# Tuning a nanobody against a CarD-like/TRCF domain protein

An arginine stood out at this site, projecting from a target helix into a cluster of nanobody aspartates. The target was a CarD-like/TRCF RNAP-interacting domain-containing protein from unclassified Candidatus Fermentibacteria. All structures and outcomes here were computed, and none was checked by experiment.

Target sequence: MRFLVSDMVVHPIHGAGTISEISVKNISGECTECVVVDLMVGNAGVLLPVDSLEDTGLRHIVDESTLDAALGMLADKPRELPGDWRRRIENLRERVHSGDPRLVATAVRDIVARAGHSKVNPSEKRVLSEAIGVLAGEVALVKKMDVTTARRLVERRAGVHPDV

Starting nanobody: QVQLQESGGGLVQAGGSLRLSCAASGNTSGLLIMGWYRQAPGKEREFVAAIDDDGDPFYADSVKGRFTISRDNAKNTVYLQMNSLKPEDTAVYYCASIDTSYWGQGTQVTVSS

Predicted starting complex, target first:
């Protein structure tokens, strides 16, 4: 088994958290060894079968130098997003769900830049909020701070104001 | 390259006060989030307080109401006013540029009972 209780981990979809339990659970009459991840954002637990962890893409938190690189990318020159809104949302979601904090950071950067010169629709706002949350959760674990402070760090680095 | 230098540590009786300073030098134009961590003997380094470039402060629960972080951007200096000090506040206090991982060398704070 690659993961232990108290390990700090990132789920590509659900974000960063800590493994609180590894135990056999009865799921629909079948006993399955599962990992419970207590998430930093949303204050919820996620139950993951151990034999599905490789397919899920669960990973340990990155080191500080990798996270600093991702935080630096928030302020890099933005790339133009696709003009078609469906392609734009798909592009952003692929980055946010990639499990790579650098790609997640580029999604935040590019949505924020677009908000500065174009209307951002509700779906883009949800992707932005999700991306910030995923980054903030990992920052909180790596930098050993609460998630509220970590979210503010990400927002300040990205140039996000409270009314965006 | 940024260099951070802490000052203001020392020995103080419980209930007393200290003010820590952190002067930044070098390429300081990108210092957005500054803050303080502390490490007591035998314990992991823990977050104390942070302040963004707009002056919005954040505190660990253990220091809320007793500590005040502030910054003077013109002087590239961050301050930590520590009031109502307790023996459990005894630690080496480190200044940090949190989003870029620059660290000072630390200053000792010792609170006697």
């Amino acid at each position: 088994m690659r993961f232990l209780v108290s390990d700090m981990v990132v789920h590509p979809i659900h974000g960063a958290g800590t493994i609180s339990e590894i135990s056999v659970k009865n799921i629909s009459g079948e006993c399955t060894e599962c990992v419970v991840v207590d998430l930093m954002v949303g204050n919820a637990g996620v139950l993951l079968p151990v034999d599905s962890l490789e397919d899920t893409g669960l990973r340990h938190i990155v080191d500080e130098s990798t996270l600093d690189a991702a935080l630096g990318m928030l302020a890099d020159k933005p790339r133009e997003l696709p003009g078609d809104w469906r392609r734009r949302i798909e592009n952003l979601r692929e980055r946010v769900h990639s499990g790579d904090p650098r790609l997640v950071a580029t999604a935040v950067r590019d949505i924020v830049a677009r908000a500065g010169h174009s209307k951002v629709n509700p779906s883009e706002k949800r992707v932005l909020s999700e991306a910030i949350g995923v980054l903030a959760g990992e920052v909180a674990l790596v930098k050993k701070m609460d998630v509220t402070t970590a979210r503010r760090l990400v927002e300040r680095r990205a140039g996000v104001h409270p009314d965006v | 390259q940024v260099q951070l230098q802490e000052s203001g540590g020392g020995l103080v009786q419980a209930g007393g006060s200290l003010r820590l300073s952190c002067a930044a030098s070098g390429n300081t134009s990108g210092l957005l989030i500054m803050g303080w961590y502390r490490q007591a003997p035998g314990k992991e380094r823990e977050f104390v307080a942070a302040i963004d470039d707009d002056g919005d402060p954040f505190y660990a629960d253990s220091v809320k109401g007793r500590f005040t972080i502030s910054r003077d951007n013109a002087k590239n200096t961050v301050y930590l006013q520590m009031n109502s000090l307790k023996p459990e506040d005894t630690a080496v206090y480190y200044c940090a540029s949190i989003d870029t991982s620059y660290w000072g060398q630390g200053t000792q704070v010792t609170v006697s009972s």

Numbering is sequential along each chain, with no antibody scheme, so any residue beyond 113 is the target's. That arginine, Arg156, lay with Arg152 and Arg157 around the hydrophobic Leu153. The binder's CDR2 faced Arg152 and Arg156, while its framework and CDR3 held the target's Lys143 to Met145. Each round began from the best design so far, called the reference.

## Round 1: D99E

The D99E substitution reduced predicted affinity. In CDR3, Asp99 had rested on the target's Leu153 and formed a salt bridge with Arg157. The longer glutamate touched both but lost the bridge. The binder's Ile33 also left Arg156, and its Ser101 lost a hydrogen bond to target Glu64, suggesting a subtly shifted fit.

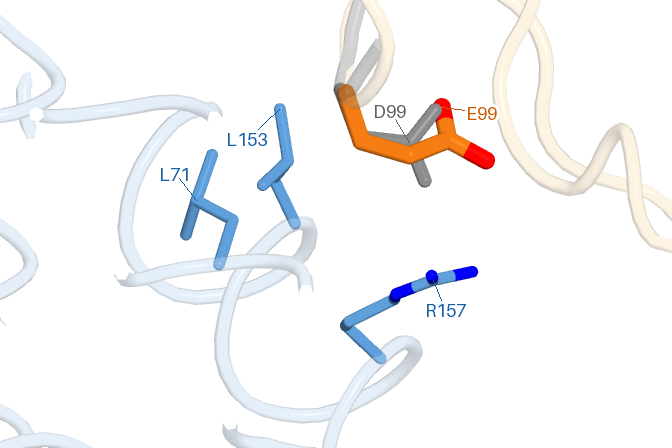
D99E near target Leu153 and Arg157, with the old side chain gray, the new one orange and target residues blue. Dashes in these pictures mark polar contacts in a single prediction; a bond that most other predictions lack is treated as absent in the text.

## Round 2: L32D/F58H/I98L

Of the reference and this variant, the better predicted binder was the reference, by far. The binder's Leu32 had contacted Arg157, its Phe58 Thr149 and Arg152, and its Ile98 Met145 and Leu153. The variant could not be placed reliably, and no single change could be blamed.

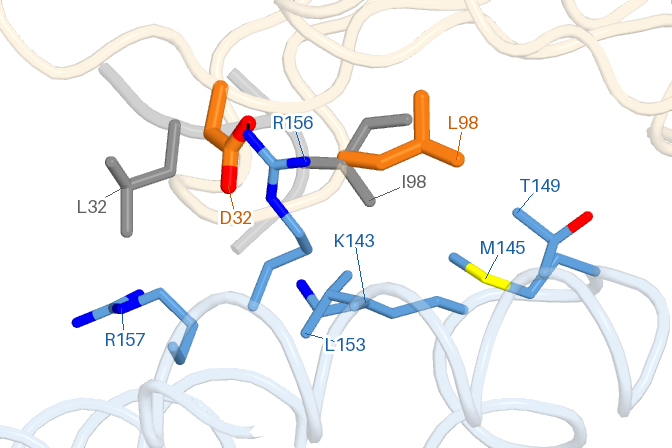
I98L and L32D near target Met145, Leu153 and Arg157.

## Round 3: D54E

The computed binding verdict on D54E: improved. Glu54 in CDR2 kept the aspartate's salt bridge to the target's Arg156 and also lay against that side chain, probably thanks to its extra methylene. This became the reference.

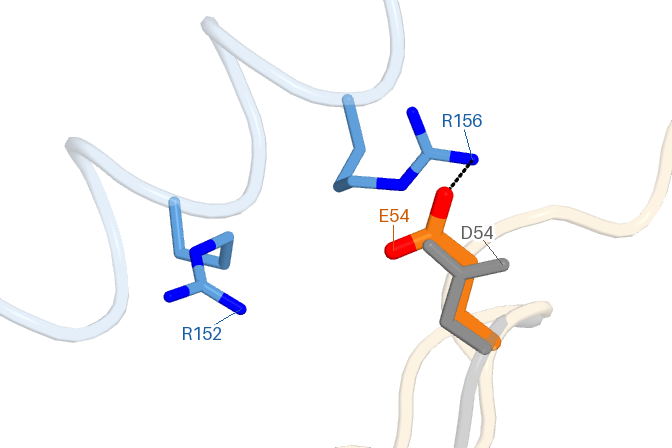
D54E beside target Arg152 and Arg156.

## Round 4: D99Y

Once D99Y was made, the modelled interaction strengthened. Tyr99 gave up the salt bridge to the target's Arg157, but lay against Leu153 and Arg157 and hydrogen-bonded to the backbone there. A ring with a polar tip plausibly suited this partly greasy patch.

Elsewhere, the binder's Phe47 and Pro57 gained backbone hydrogen bonds to Lys144 and Arg152, respectively, and its Asp52 switched its salt bridge from Arg152 to Arg156. Leu32 and Ile33 in CDR1 lost their arginine contacts. The reference now carried D54E/D99Y.

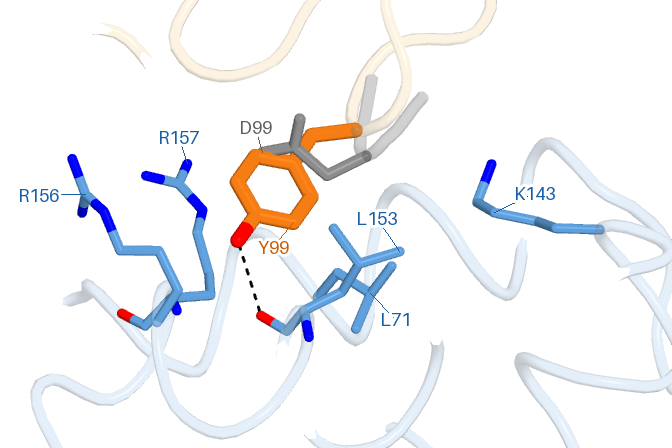
D99Y beside target Leu153, Arg156 and Arg157.

## Round 5: I33K/F58L/Y99N

Incorporating I33K/F58L/Y99N was predicted to reduce affinity sharply. All the replaced residues had touched the target's Leu153, and no dependable pose emerged without them. A lysine near the target's arginines may have added repulsion, but it was not tested alone.

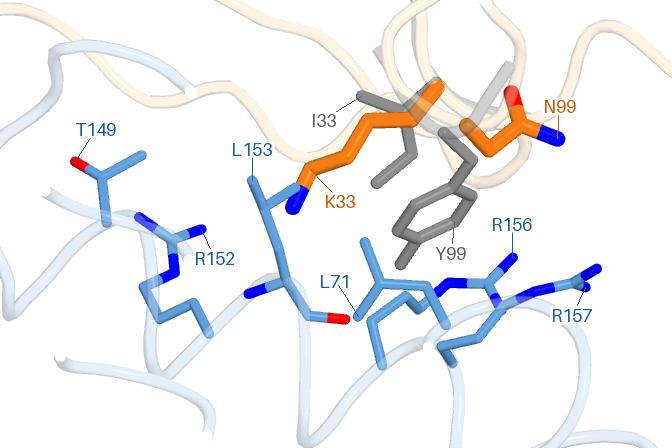
Y99N and I33K, laid onto the earlier design's pose, near target Arg152, Leu153 and Arg157.

## Round 6: F58H

The F58H substitution greatly lowered predicted affinity. His58 in CDR2 still met the target's Thr149 and Arg152, but neither it nor the binder's Ile98 reached Leu153 any longer. In this background, the smaller, more polar ring apparently covered the leucine less well.

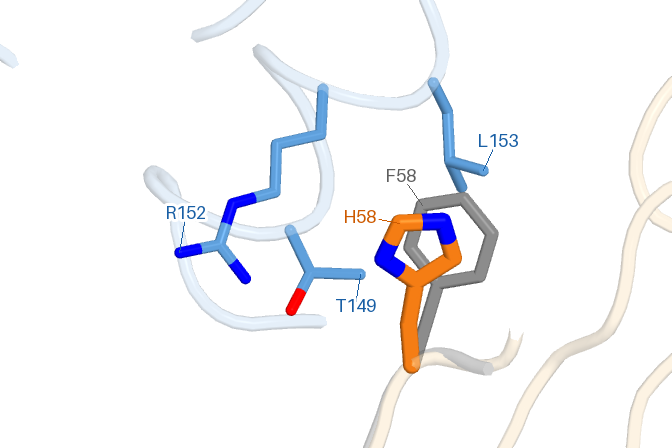
F58H beside target Thr149, Arg152 and Leu153.

## Round 7: Y99E

Between the reference and Y99E, the prediction strongly favored the reference. Glu99 only grazed the target, losing the tyrosine's packing and hydrogen bonding, and the binder's Phe58 slipped off Leu153. New salt bridges from binder Asp52 and Asp56 to Arg152 evidently did not compensate.

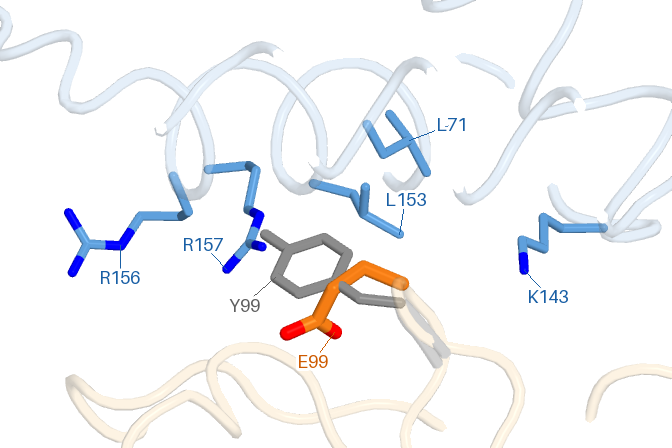
Y99E near target Leu71, Lys143, Leu153 and Arg157.

## Round 8: F58N

The verdict for F58N was worse predicted binding. Asn58 stayed against the target's Thr149 and Arg152 and added a hydrogen bond to the arginine, but lost Leu153. That bond may explain why the penalty was milder than with histidine.

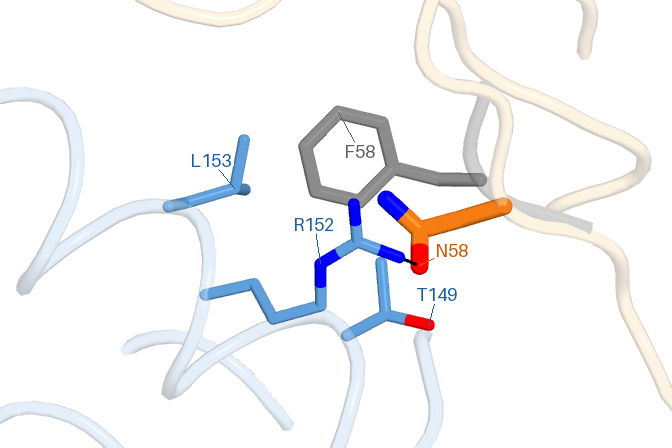
F58N beside target Thr149, Arg152 and Leu153.

## Round 9: I33F/I98F/Y99E

With I33F/I98F/Y99E in place, the modelled interaction was badly undermined. The binder's Phe33 spread from Leu153 onto Arg152 and Arg156, while its Phe98 kept the backbone bond to Lys143 but traded Leu153 for Met145. Glu99 made only glancing contact, and the backbone bonds from binder Phe47 and Pro57 disappeared. Y99E had been very costly alone, so the phenylalanines' own effects remained unclear.

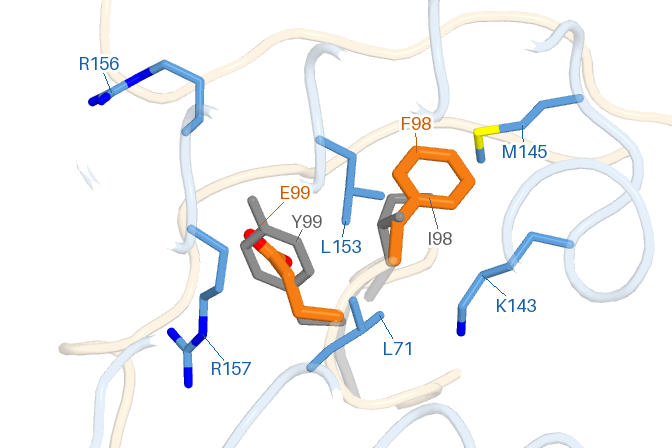
Y99E and I98F near target Lys143, Met145 and Leu153.

## Round 10: F58H/I98L/Y99D

Introducing F58H/I98L/Y99D cut expected affinity steeply. Each change altered a side chain lying on the target's Leu153, but the resulting pose was too uncertain for contacts to explain the loss.

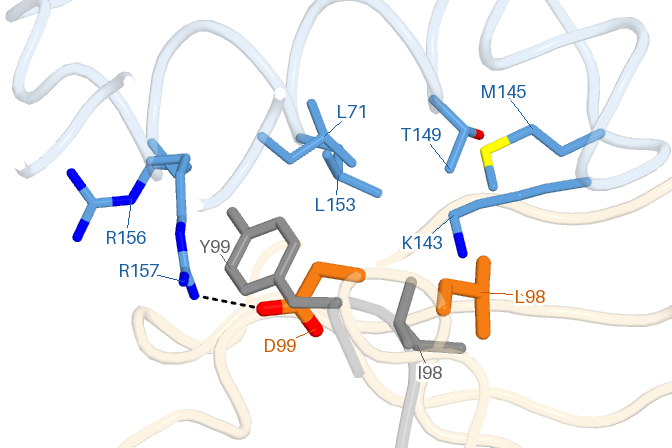
Y99D and I98L near target Met145, Leu153 and Arg157.

## Round 11: D53Y/F58Y/T100S

The D53Y/F58Y/T100S substitutions reduced computed affinity. In the binder, Tyr58 preserved the phenylalanine's contacts, and Ser100, like the threonine, merely brushed target Asp68. Tyr53 lost the salt bridge to Arg156 and found no stable partner, and binder Ile98 left Leu153. Either loss could have contributed.

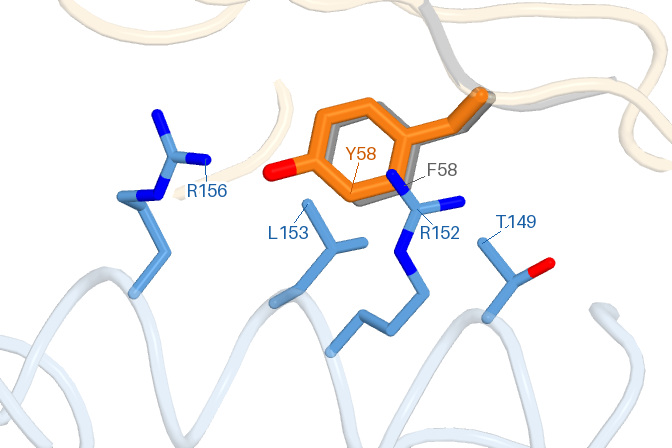
F58Y beside target Thr149, Arg152 and Leu153.

## Round 12: D53Y/Y59S/Y99D

Of this variant and the reference, the reference was much the better predicted binder. The binder's Asp99 regained its salt bridge to Arg157 at the expense of the tyrosine's packing and hydrogen bonding. In CDR2, Tyr53 again forfeited the bridge to Arg156, and Ser59 lost a marginal contact with Thr149. Their separate costs were not resolved.

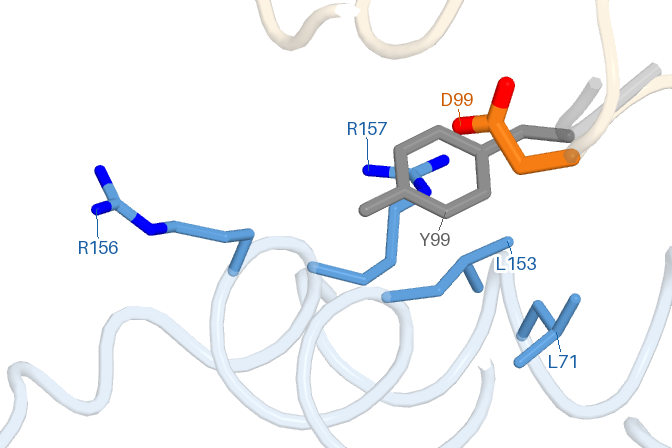
Y99D near target Leu153, Arg156 and Arg157.

## Round 13: Y99N

The modelled verdict on Y99N: much weaker binding. Asn99 lost the target's Leu153 and Arg157 and only skimmed its Asp68 and Leu71. Since a neutral amide suffered as glutamate had, losing the tyrosine's contacts probably mattered more than charge.

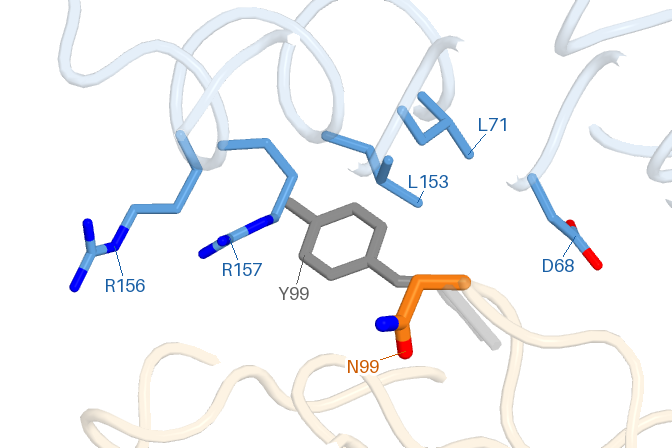
Y99N near target Asp68, Leu71, Leu153 and Arg157.

## Round 14: I33M/F58H/Y99E

Once I33M/F58H/Y99E was made, the predicted interaction strengthened. Where Ile33 in CDR1 had touched only the target's Leu153, Met33 spanned Thr149, Arg152 and Leu153. The binder's His58 left Leu153 but hydrogen-bonded to Thr149, and its Glu99 rested on Leu153 without the tyrosine's hydrogen bonding. Binder Leu32 settled against Arg156 and Arg157, Asp52 moved its bridge back to Arg152, and Phe47 lost its hold on Lys144 and Thr149.

F58H and Y99E had each been very damaging alone. Flexible methionine may have supplied the cover over Leu153 that histidine lacked, but I33M was never isolated, so the credit belonged to the combination. It became the reference.

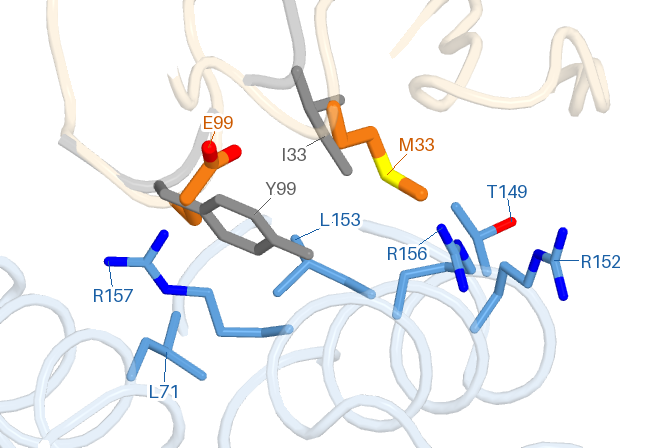
Y99E and I33M near target Thr149, Arg152 and Leu153.

## Round 15: D53I/I98D/E99H

Incorporating D53I/I98D/E99H was predicted to lower affinity drastically, and left no trustworthy pose. The changes removed an acid paired with the target's Arg156, put a charge where isoleucine had lain against Lys143 and Met145, and replaced the glutamate on Leu153. Any of these could have hurt.

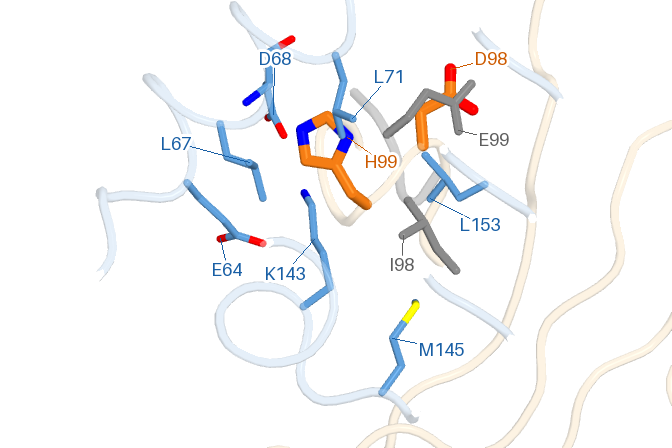
E99H and I98D, laid onto the earlier design's pose, near target Lys143, Met145 and Leu153.

## What the predictions favor

The best design came from round 14. It carried I33M/D54E/F58H/D99E relative to the start and was predicted to bind far better, with a confidently modelled interface.

Final nanobody: QVQLQESGGGLVQAGGSLRLSCAASGNTSGLLMMGWYRQAPGKEREFVAAIDDEGDPHYADSVKGRFTISRDNAKNTVYLQMNSLKPEDTAVYYCASIETSYWGQGTQVTVSS

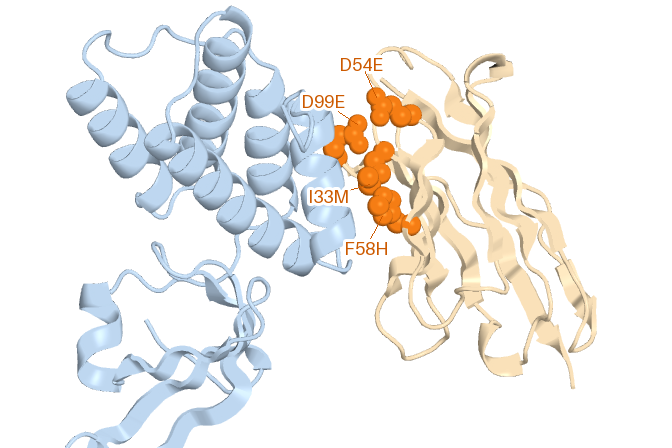
The final complex, with the target pale blue, the binder pale orange and side chains that differ from the start as orange spheres.

The predictions favor an acidic CDR2, with binder Asp52, Asp53, Glu54 and Asp56 facing the target's Arg152 and Arg156. They also favor covering Leu153 through matched side chains at binder positions 33, 58 and 99: Ile, Phe and Tyr did well, and Met, His and Glu did better together. Binder Ile98 is best kept hydrophobic beside Lys143 and Met145, although it was only replaced alongside other changes. The binder's Tyr37, Glu44, Phe47 and Ser101 held that same stretch and were never varied.

The predictions disfavor replacing the acid at binder position 53, again judged only from combined changes, and swapping the aromatic at 58 or 99 for a smaller polar residue on its own. Extra salt bridges or hydrogen bonds did not rescue those single swaps when contact with Leu153 was lost.